Engineer: The target is bacterial ribosome-binding factor A, with this sequence: MKRIDDVVRRVIGEALLDKVADPRIGLVSVTRVEVSPEFDTARVWVTVLGDSVVRERSLAGLRSAAPFLQSEIAKAVRMRRVPRLRFLYDDAVDRGFRVDEALRGLGPETESGETGDGDGGRSDA

The starting design is an 88-residue minibinder: MSEEKGLSEEDKEEEEREAREGRAEFLKAYLRVYNFLPPEDREYFREFIRLVLEQIEEANKRDRKISARQYRRLAEKLNRYYREVRRR

Structure prediction before any mutation:
């Protein structure tokens, strides 16, 4: 059910920020989770602040932390079984920023929140 | 507000103080990184942090203690990130 995906996403995201201390893992955001219908695996898309070196180091740390993350899921959600976690990198945020560079014809004004007006000109994104 | 687990007035004040301190620590760390980054990296950084802040604010709706702790952890990770990008 899609609600299980959202619960697992929140549990993992909160644990990664709050409970996992592996120094290989930088600042990570969980963008999407898909739990299989059989509950045997869950695809976990993540994005990581930093370059490709930080990304690969963080992914290695995430894989090492998977058993702990599975225990956190088990505490939070009653499932027939706790899925194995498969971490996938989500580069949609990276591509979004690079698209902004490619479309530098956009003005400083925020119509969809794409331009660098973090000084308070931001529309509600 | 005192409905939560029989919180005393002292516990409630401590919770609020920790929340303020966590957010303040985050803001300091955020601005340090933001001001250090080249202008072309600032939008990416801000948008990434916005995603994390949305997650923390979802937790805040459920339990303010969770969000306070998460702001402190975010500040710690930002300070580490700052040290890494400085070395370049």
């Amino acid at each position: 059910m899609k609600r299980i995906d959202d619960v697992v996403r929140r549990v993992i995201g909160e644990a990664l920020l709050d409970k996992v201390a592996d120094p290989r893992i930088g600042l990570v955001s969980v963008t999407r989770v898909e739990v299989s219908p059989e509950f045997d695996t869950a695809r976990v898309w993540v994005t990581v602040l930093g370059d490709s070196v930080v990304r690969e180091r963080s992914l290695a740390g995430l894989r090492s932390a998977a058993p702990f993350l599975q225990s956190e899921i088990a505490k939070a959600v009653r499932m027939r079984r706790v899925p194995r976690l498969r971490f996938l990198y989500d580069d949609a945020v990276d591509r979004g920023f690079r698209v902004d560079e490619a479309l530098r014809g956009l003005g400083p004004e925020t119509e969809s929140g794409e331009t660098g007006d973090g000084d308070g000109g931001r529309s509600d994104a | 507000m005192s409905e939560e687990k029989g919180l005393s007035e002292e516990d409630k004040e401590e919770e609020e103080r920790e929340a303020r301190e966590g957010r303040a620590e985050f803001l300091k760390a955020y601005l340090r990184v933001y001001n250090f980054l080249p202008p072309e990296d600032r939008e990416y950084f801000r948008e990434f942090i916005r995603l994390v802040l949305e997650q923390i604010e979802e937790a805040n709706k459920r339990d303010r203690k969770i969000s306070a702790r998460q702001y402190r952890r975010l500040a710690e990770k930002l300070n580490r990130y700052y040290r890494e990008v400085r070395r370049r």

Analyst: The structures and the effects on binding are all computed estimates, and none has been tested by experiment.

Engineer: In the first trial, is R69Q+Q70W predicted to improve on the starting design?

Analyst: No, it is a large predicted step backward. In the binder's third helix, R69 forms a salt bridge with target D18, and Q70 rests against target L17 and D18. The variant has no reliable modelled placement. Losing the charge pair or crowding the site with tryptophan could each be responsible, so the starting design remains the current lead.

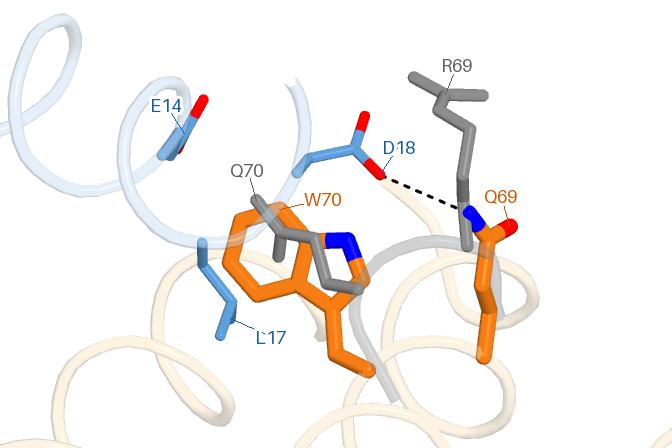
R69Q+Q70W near target E14, L17 and D18, with old side chains in gray, new ones in orange and target residues in blue. Dashes in these pictures mark polar contacts in a single prediction; the text goes by what most predictions agree on, which may be fewer bonds.

Engineer: Is predicted binding worse or better with I66L?

Analyst: Neither; it is about the same. I66, also in the third helix, has no consistent contact with the target, and leucine only grazes target E14. Such a conservative swap at the margin probably offers too little, and it is not kept.

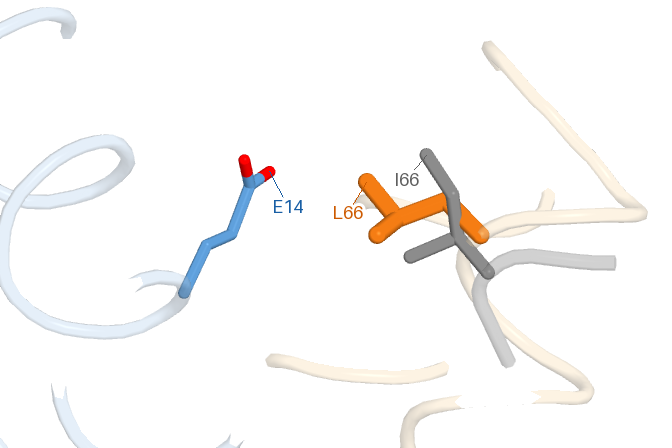
I66L beside target E14.

Engineer: Does E43P weaken or strengthen predicted binding?

Analyst: Neither; it holds roughly steady. Proline lies against target F97 just as glutamate does, and binder E47 picks up target V93. This second-helix contact apparently needs no negative charge. The current lead stays.

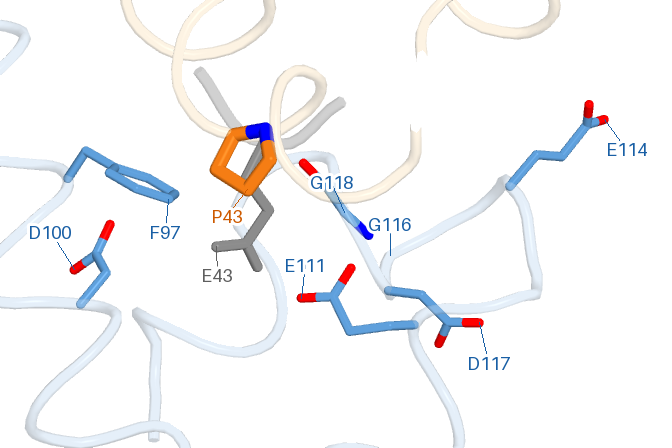
E43P with target F97, D100 and nearby residues.

Engineer: Is D41R expected to reduce binding?

Analyst: No, it increases predicted binding, and the variant becomes the current lead. Neither residue at this second-helix position keeps a contact with the target, and binder Y44 even loses its hydrogen bond to the backbone of target V48. The contacts don't explain the gain.

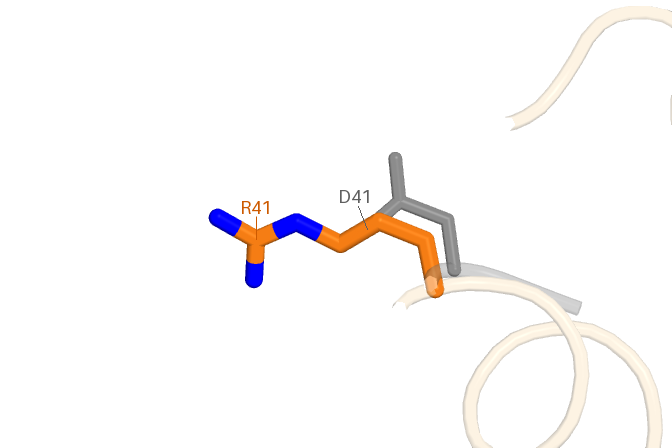
D41R, with no target residue close enough to be drawn.

Engineer: Is modelled binding impaired by Y44R+L51F?

Analyst: Yes, severely, so both are dropped. In the second helix, Y44 lies against target V93 and F97 and hydrogen-bonds to target D94. Arginine trades all that for a hydrogen bond to target T47. L51 only brushes target S29, whereas phenylalanine meets target T31. The binder shifts, and its F48 loses target V48. Removing the tyrosine ring from its nonpolar neighbors is a plausible cause, though the bulkier F51 may contribute.

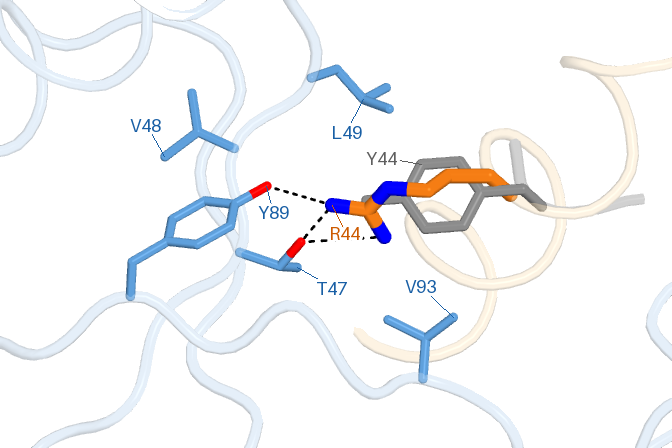
Y44R near target T47, V48, L49 and V93, with the old binder laid onto the new pose.

Engineer: What consequence does E43N+R73L have for predicted binding?

Analyst: It becomes weaker, and the current lead stands. The shorter N43 hardly reaches target F97. In the third helix, R73 lies along target L17, but leucine sits against target D18, an acidic partner it suits poorly. Binder R69 also stops packing against that aspartate. Y44 regains its hydrogen bond to the target backbone, which evidently doesn't compensate. Either mutation could account for the decline.

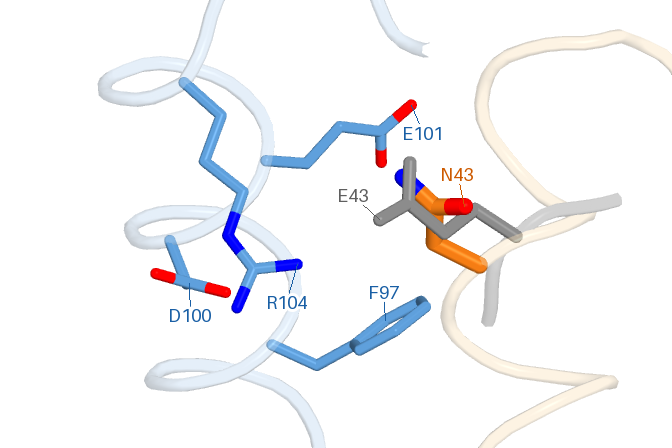
E43N with target F97, D100, E101 and R104.

Engineer: Would R62N be a predicted improvement on the current lead?

Analyst: No, a major step backward, and it is set aside. R62, in the second helix, forms a salt bridge with target E14. Asparagine is shorter and neutral, and the variant finds no dependable position on the target. A long, positive side chain seems to help here.

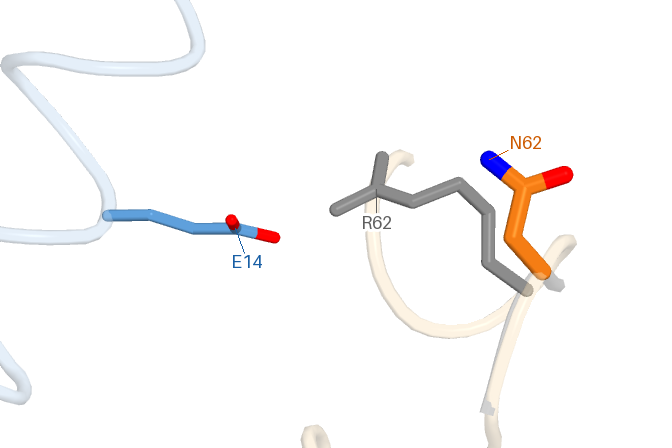
R62N and target E14, with the variant laid onto the earlier design's pose.

Engineer: Does modelled binding come out worse or better with Y44N+L51S?

Analyst: Much worse, so neither is kept. Small polar residues replace both Y44, which engages target V93, D94 and F97, and L51, which skims target S29. How the variant would sit is uncertain. The tyrosine has more contact to lose, making it the likelier cause, but again the two positions change together.

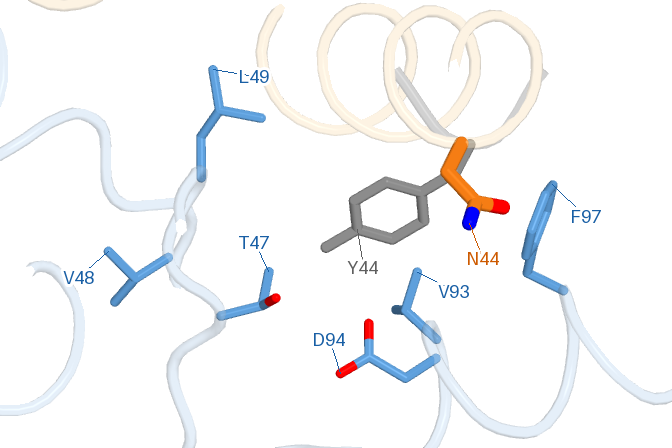
Y44N near target L49, V93, D94 and F97, with the variant laid onto the earlier design's pose.

Engineer: Is R80A predicted to weaken or strengthen binding?

Analyst: It weakens predicted binding and is not adopted. In the current lead, this third-helix arginine makes only glancing contact with target I25, and alanine makes no lasting contact. So small a loss doesn't readily explain the outcome.

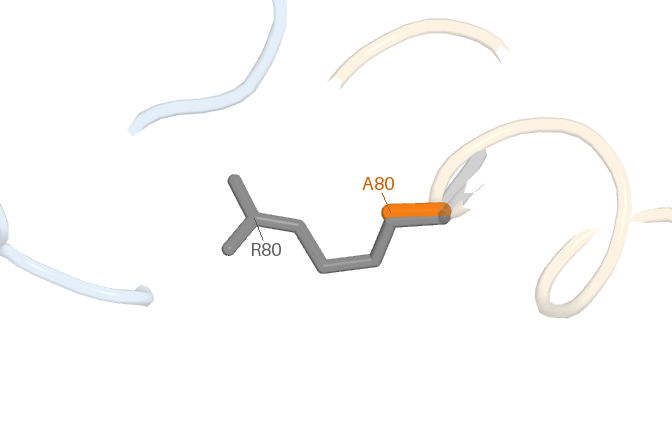
R80A, with the old binder laid onto the new pose and no target residue close enough to be drawn.

Engineer: Does F48H+I66L reduce predicted binding?

Analyst: No, it increases it greatly, and both mutations enter the current lead. In the second helix, F48 spreads across target L27, V28, S29, T47, V48 and L49. Histidine keeps the last three and adds target V93. Binder I49 now covers target L27, binder Y44 packs against target D94, and binder V52 gains a backbone hydrogen bond with target S29. The smaller, more polar ring may let the helix settle better against the target's strands.

Engineer: What does L66 contribute, and is anything lost?

Analyst: L66 has no consistent target contact, and I66L alone was neutral earlier. That points toward histidine, although F48H is not tried alone. Binder L74 leaves target L27, and binder R62 loses its salt bridge to target E14, so that bridge is apparently not essential in every arrangement.

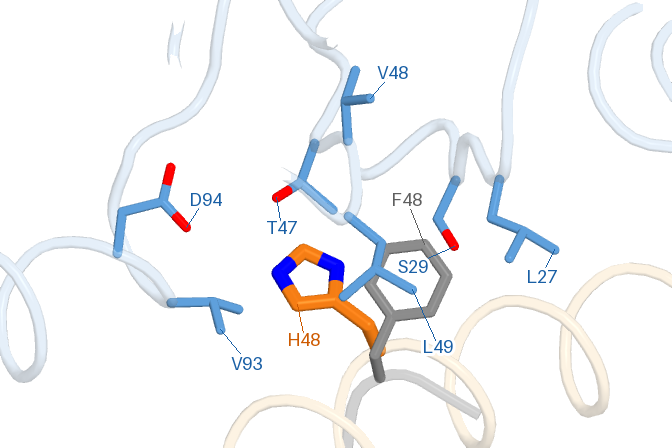
F48H with target L27, S29, T47, V48, L49, V93 and D94.

Engineer: Is binding expected to be impaired by E47M+E84K?

Analyst: Yes, predicted binding is heavily impaired, and the current lead is unchanged. Methionine rests on target V93 as E47 does in the second helix. In the third helix, however, E84 forms a salt bridge with target R57, and lysine puts a positive charge beside that arginine. Turning attraction into repulsion is the likelier cause, even though binder K61 is no longer close to the like-charged target R10. M47 can't be ruled out.

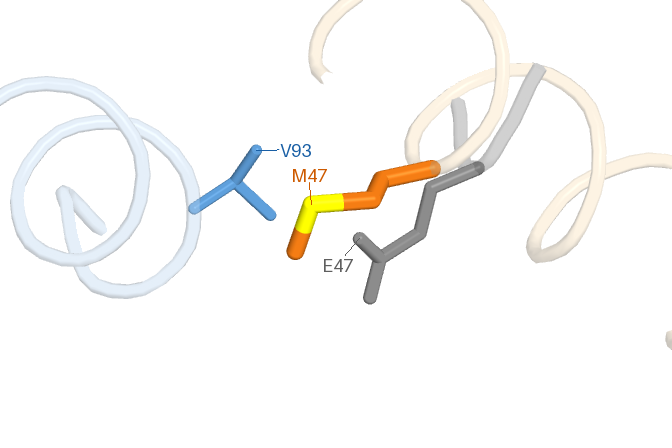
E47M beside target V93.

Engineer: What is the predicted consequence of R41Y+Y44E?

Analyst: Modelled binding becomes far weaker, and both are discarded. R41 has no regular target partner, but Y44 now touches target L49, V93, D94 and F97, hydrogen-bonding to D94 and the backbone of target G50. The variant has no trustworthy docked position. Glutamate would remove the ring and bring a negative charge near target D94. Still, position 41 has mattered before without any contact, so it may share the blame.

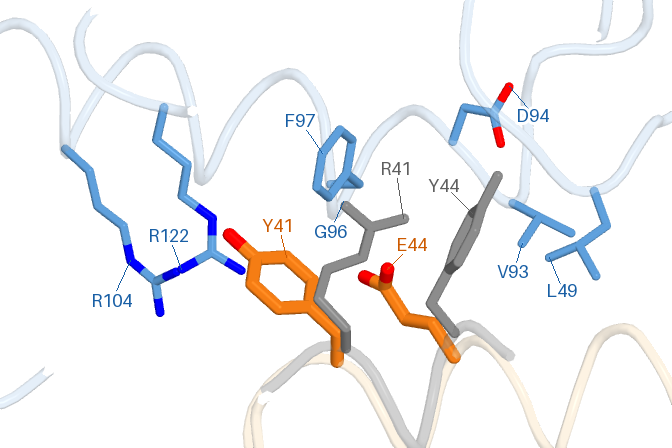
R41Y+Y44E near target L49, V93, D94 and F97, with the variant laid onto the earlier design's pose.

Engineer: Is Y81Q predicted to improve on the current lead?

Analyst: No, it is a big predicted step backward and is not carried forward. Y81, in the third helix, presses against target L49, while glutamine only skims target L27 and L49. Binder V52 and Q55 lose their hydrogen bonds with target S29 and V28, respectively, although binder R62 recovers its salt bridge. The broad ring probably covers the leucine better and helps seat the neighboring helix.

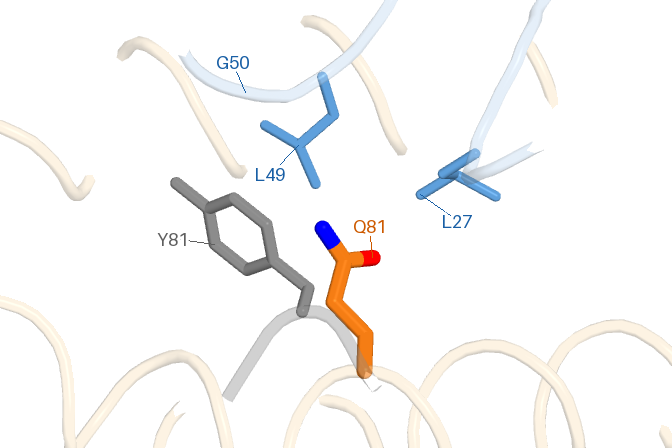
Y81Q with target L27, L49 and G50.

Engineer: Is modelled binding worse or better with Q70M?

Analyst: Better, and it joins the current lead. Q70 touches target L17 and D18 and hydrogen-bonds to the latter, whereas methionine lies against target E14 and L17. The binder shifts: its L66 reaches target E14, and its R62 bridges to that glutamate again, albeit near the positive target R10. Binder V52 and Q55 give up their hydrogen bonds to the target strand. A flexible nonpolar chain plausibly suits target L17 and the carbon stem of E14, fitting where tryptophan may have been too bulky.

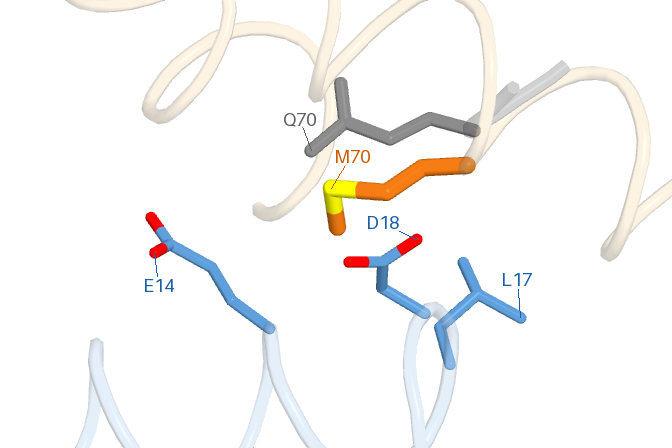
Q70M with target E14, L17 and D18, with the old binder laid onto the new pose.

Engineer: Does F36Y+P38S weaken or strengthen binding in the prediction?

Analyst: Neither; it is roughly steady, so the current lead stays. Position 36 is in the binder's first helix and 38 in the following loop. The pose moves, but neither position holds a target contact before or after, so the added hydroxyls seem to find no partner there.

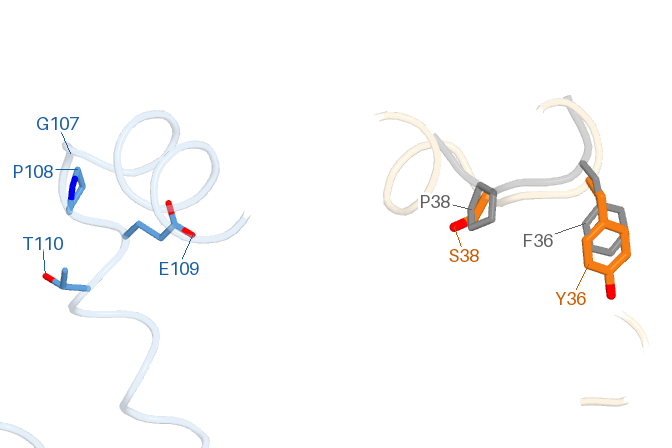
F36Y+P38S near target G107, P108, E109 and T110.

Engineer: Would L37Q reduce predicted binding?

Analyst: No, it holds about level, and the mutation is not kept. The binder shifts, but neither leucine nor glutamine at this loop position stays in touch with the target, which may be why polarity matters little.

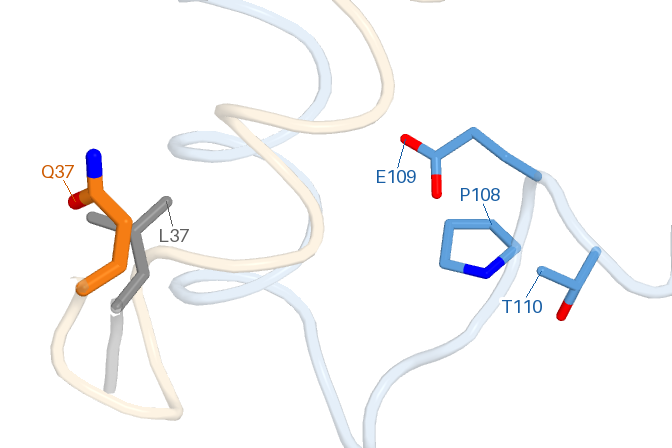
L37Q near target P108, E109 and T110.

Engineer: Which design comes out best overall?

Analyst: The one carrying D41R+F48H+I66L+Q70M, which has a confidently modelled interface and far better predicted binding than the start: MSEEKGLSEEDKEEEEREAREGRAEFLKAYLRVYNFLPPERREYFREHIRLVLEQIEEANKRDRKLSARMYRRLAEKLNRYYREVRRR

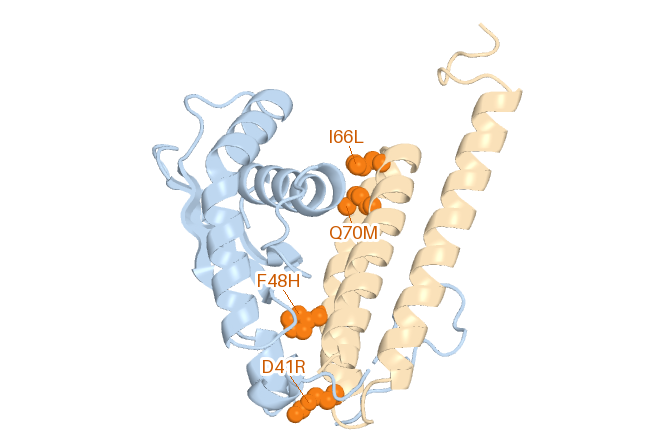
The whole final complex, with the target in pale blue, the binder in pale orange and side chains that differ from the start as orange spheres.

Engineer: What does this target want from a binder?

Analyst: The predictions favor rings from the binder's second and third helices over the target's nonpolar surface: Y44 against target L49, V93 and F97, with a hydrogen bond to D94; the compact H48, introduced with L66, against target T47, V48, L49 and V93; and Y81 against target L27 and L49. Along the target helix bearing E14, L17 and D18, they favor a flexible nonpolar residue at binder position 70, flanked by R62 and R69 to pair with the acids. They also favor binder R41 and R80, for reasons the contacts leave open.

They disfavor shortening binder R62 to asparagine or replacing Y81 with glutamine. On the less certain evidence of paired mutations, they also disfavor losing Y44, putting tryptophan at 70, and placing a positive charge at 84 beside target R57. The swaps tried at binder positions 36 to 38 make little predicted difference.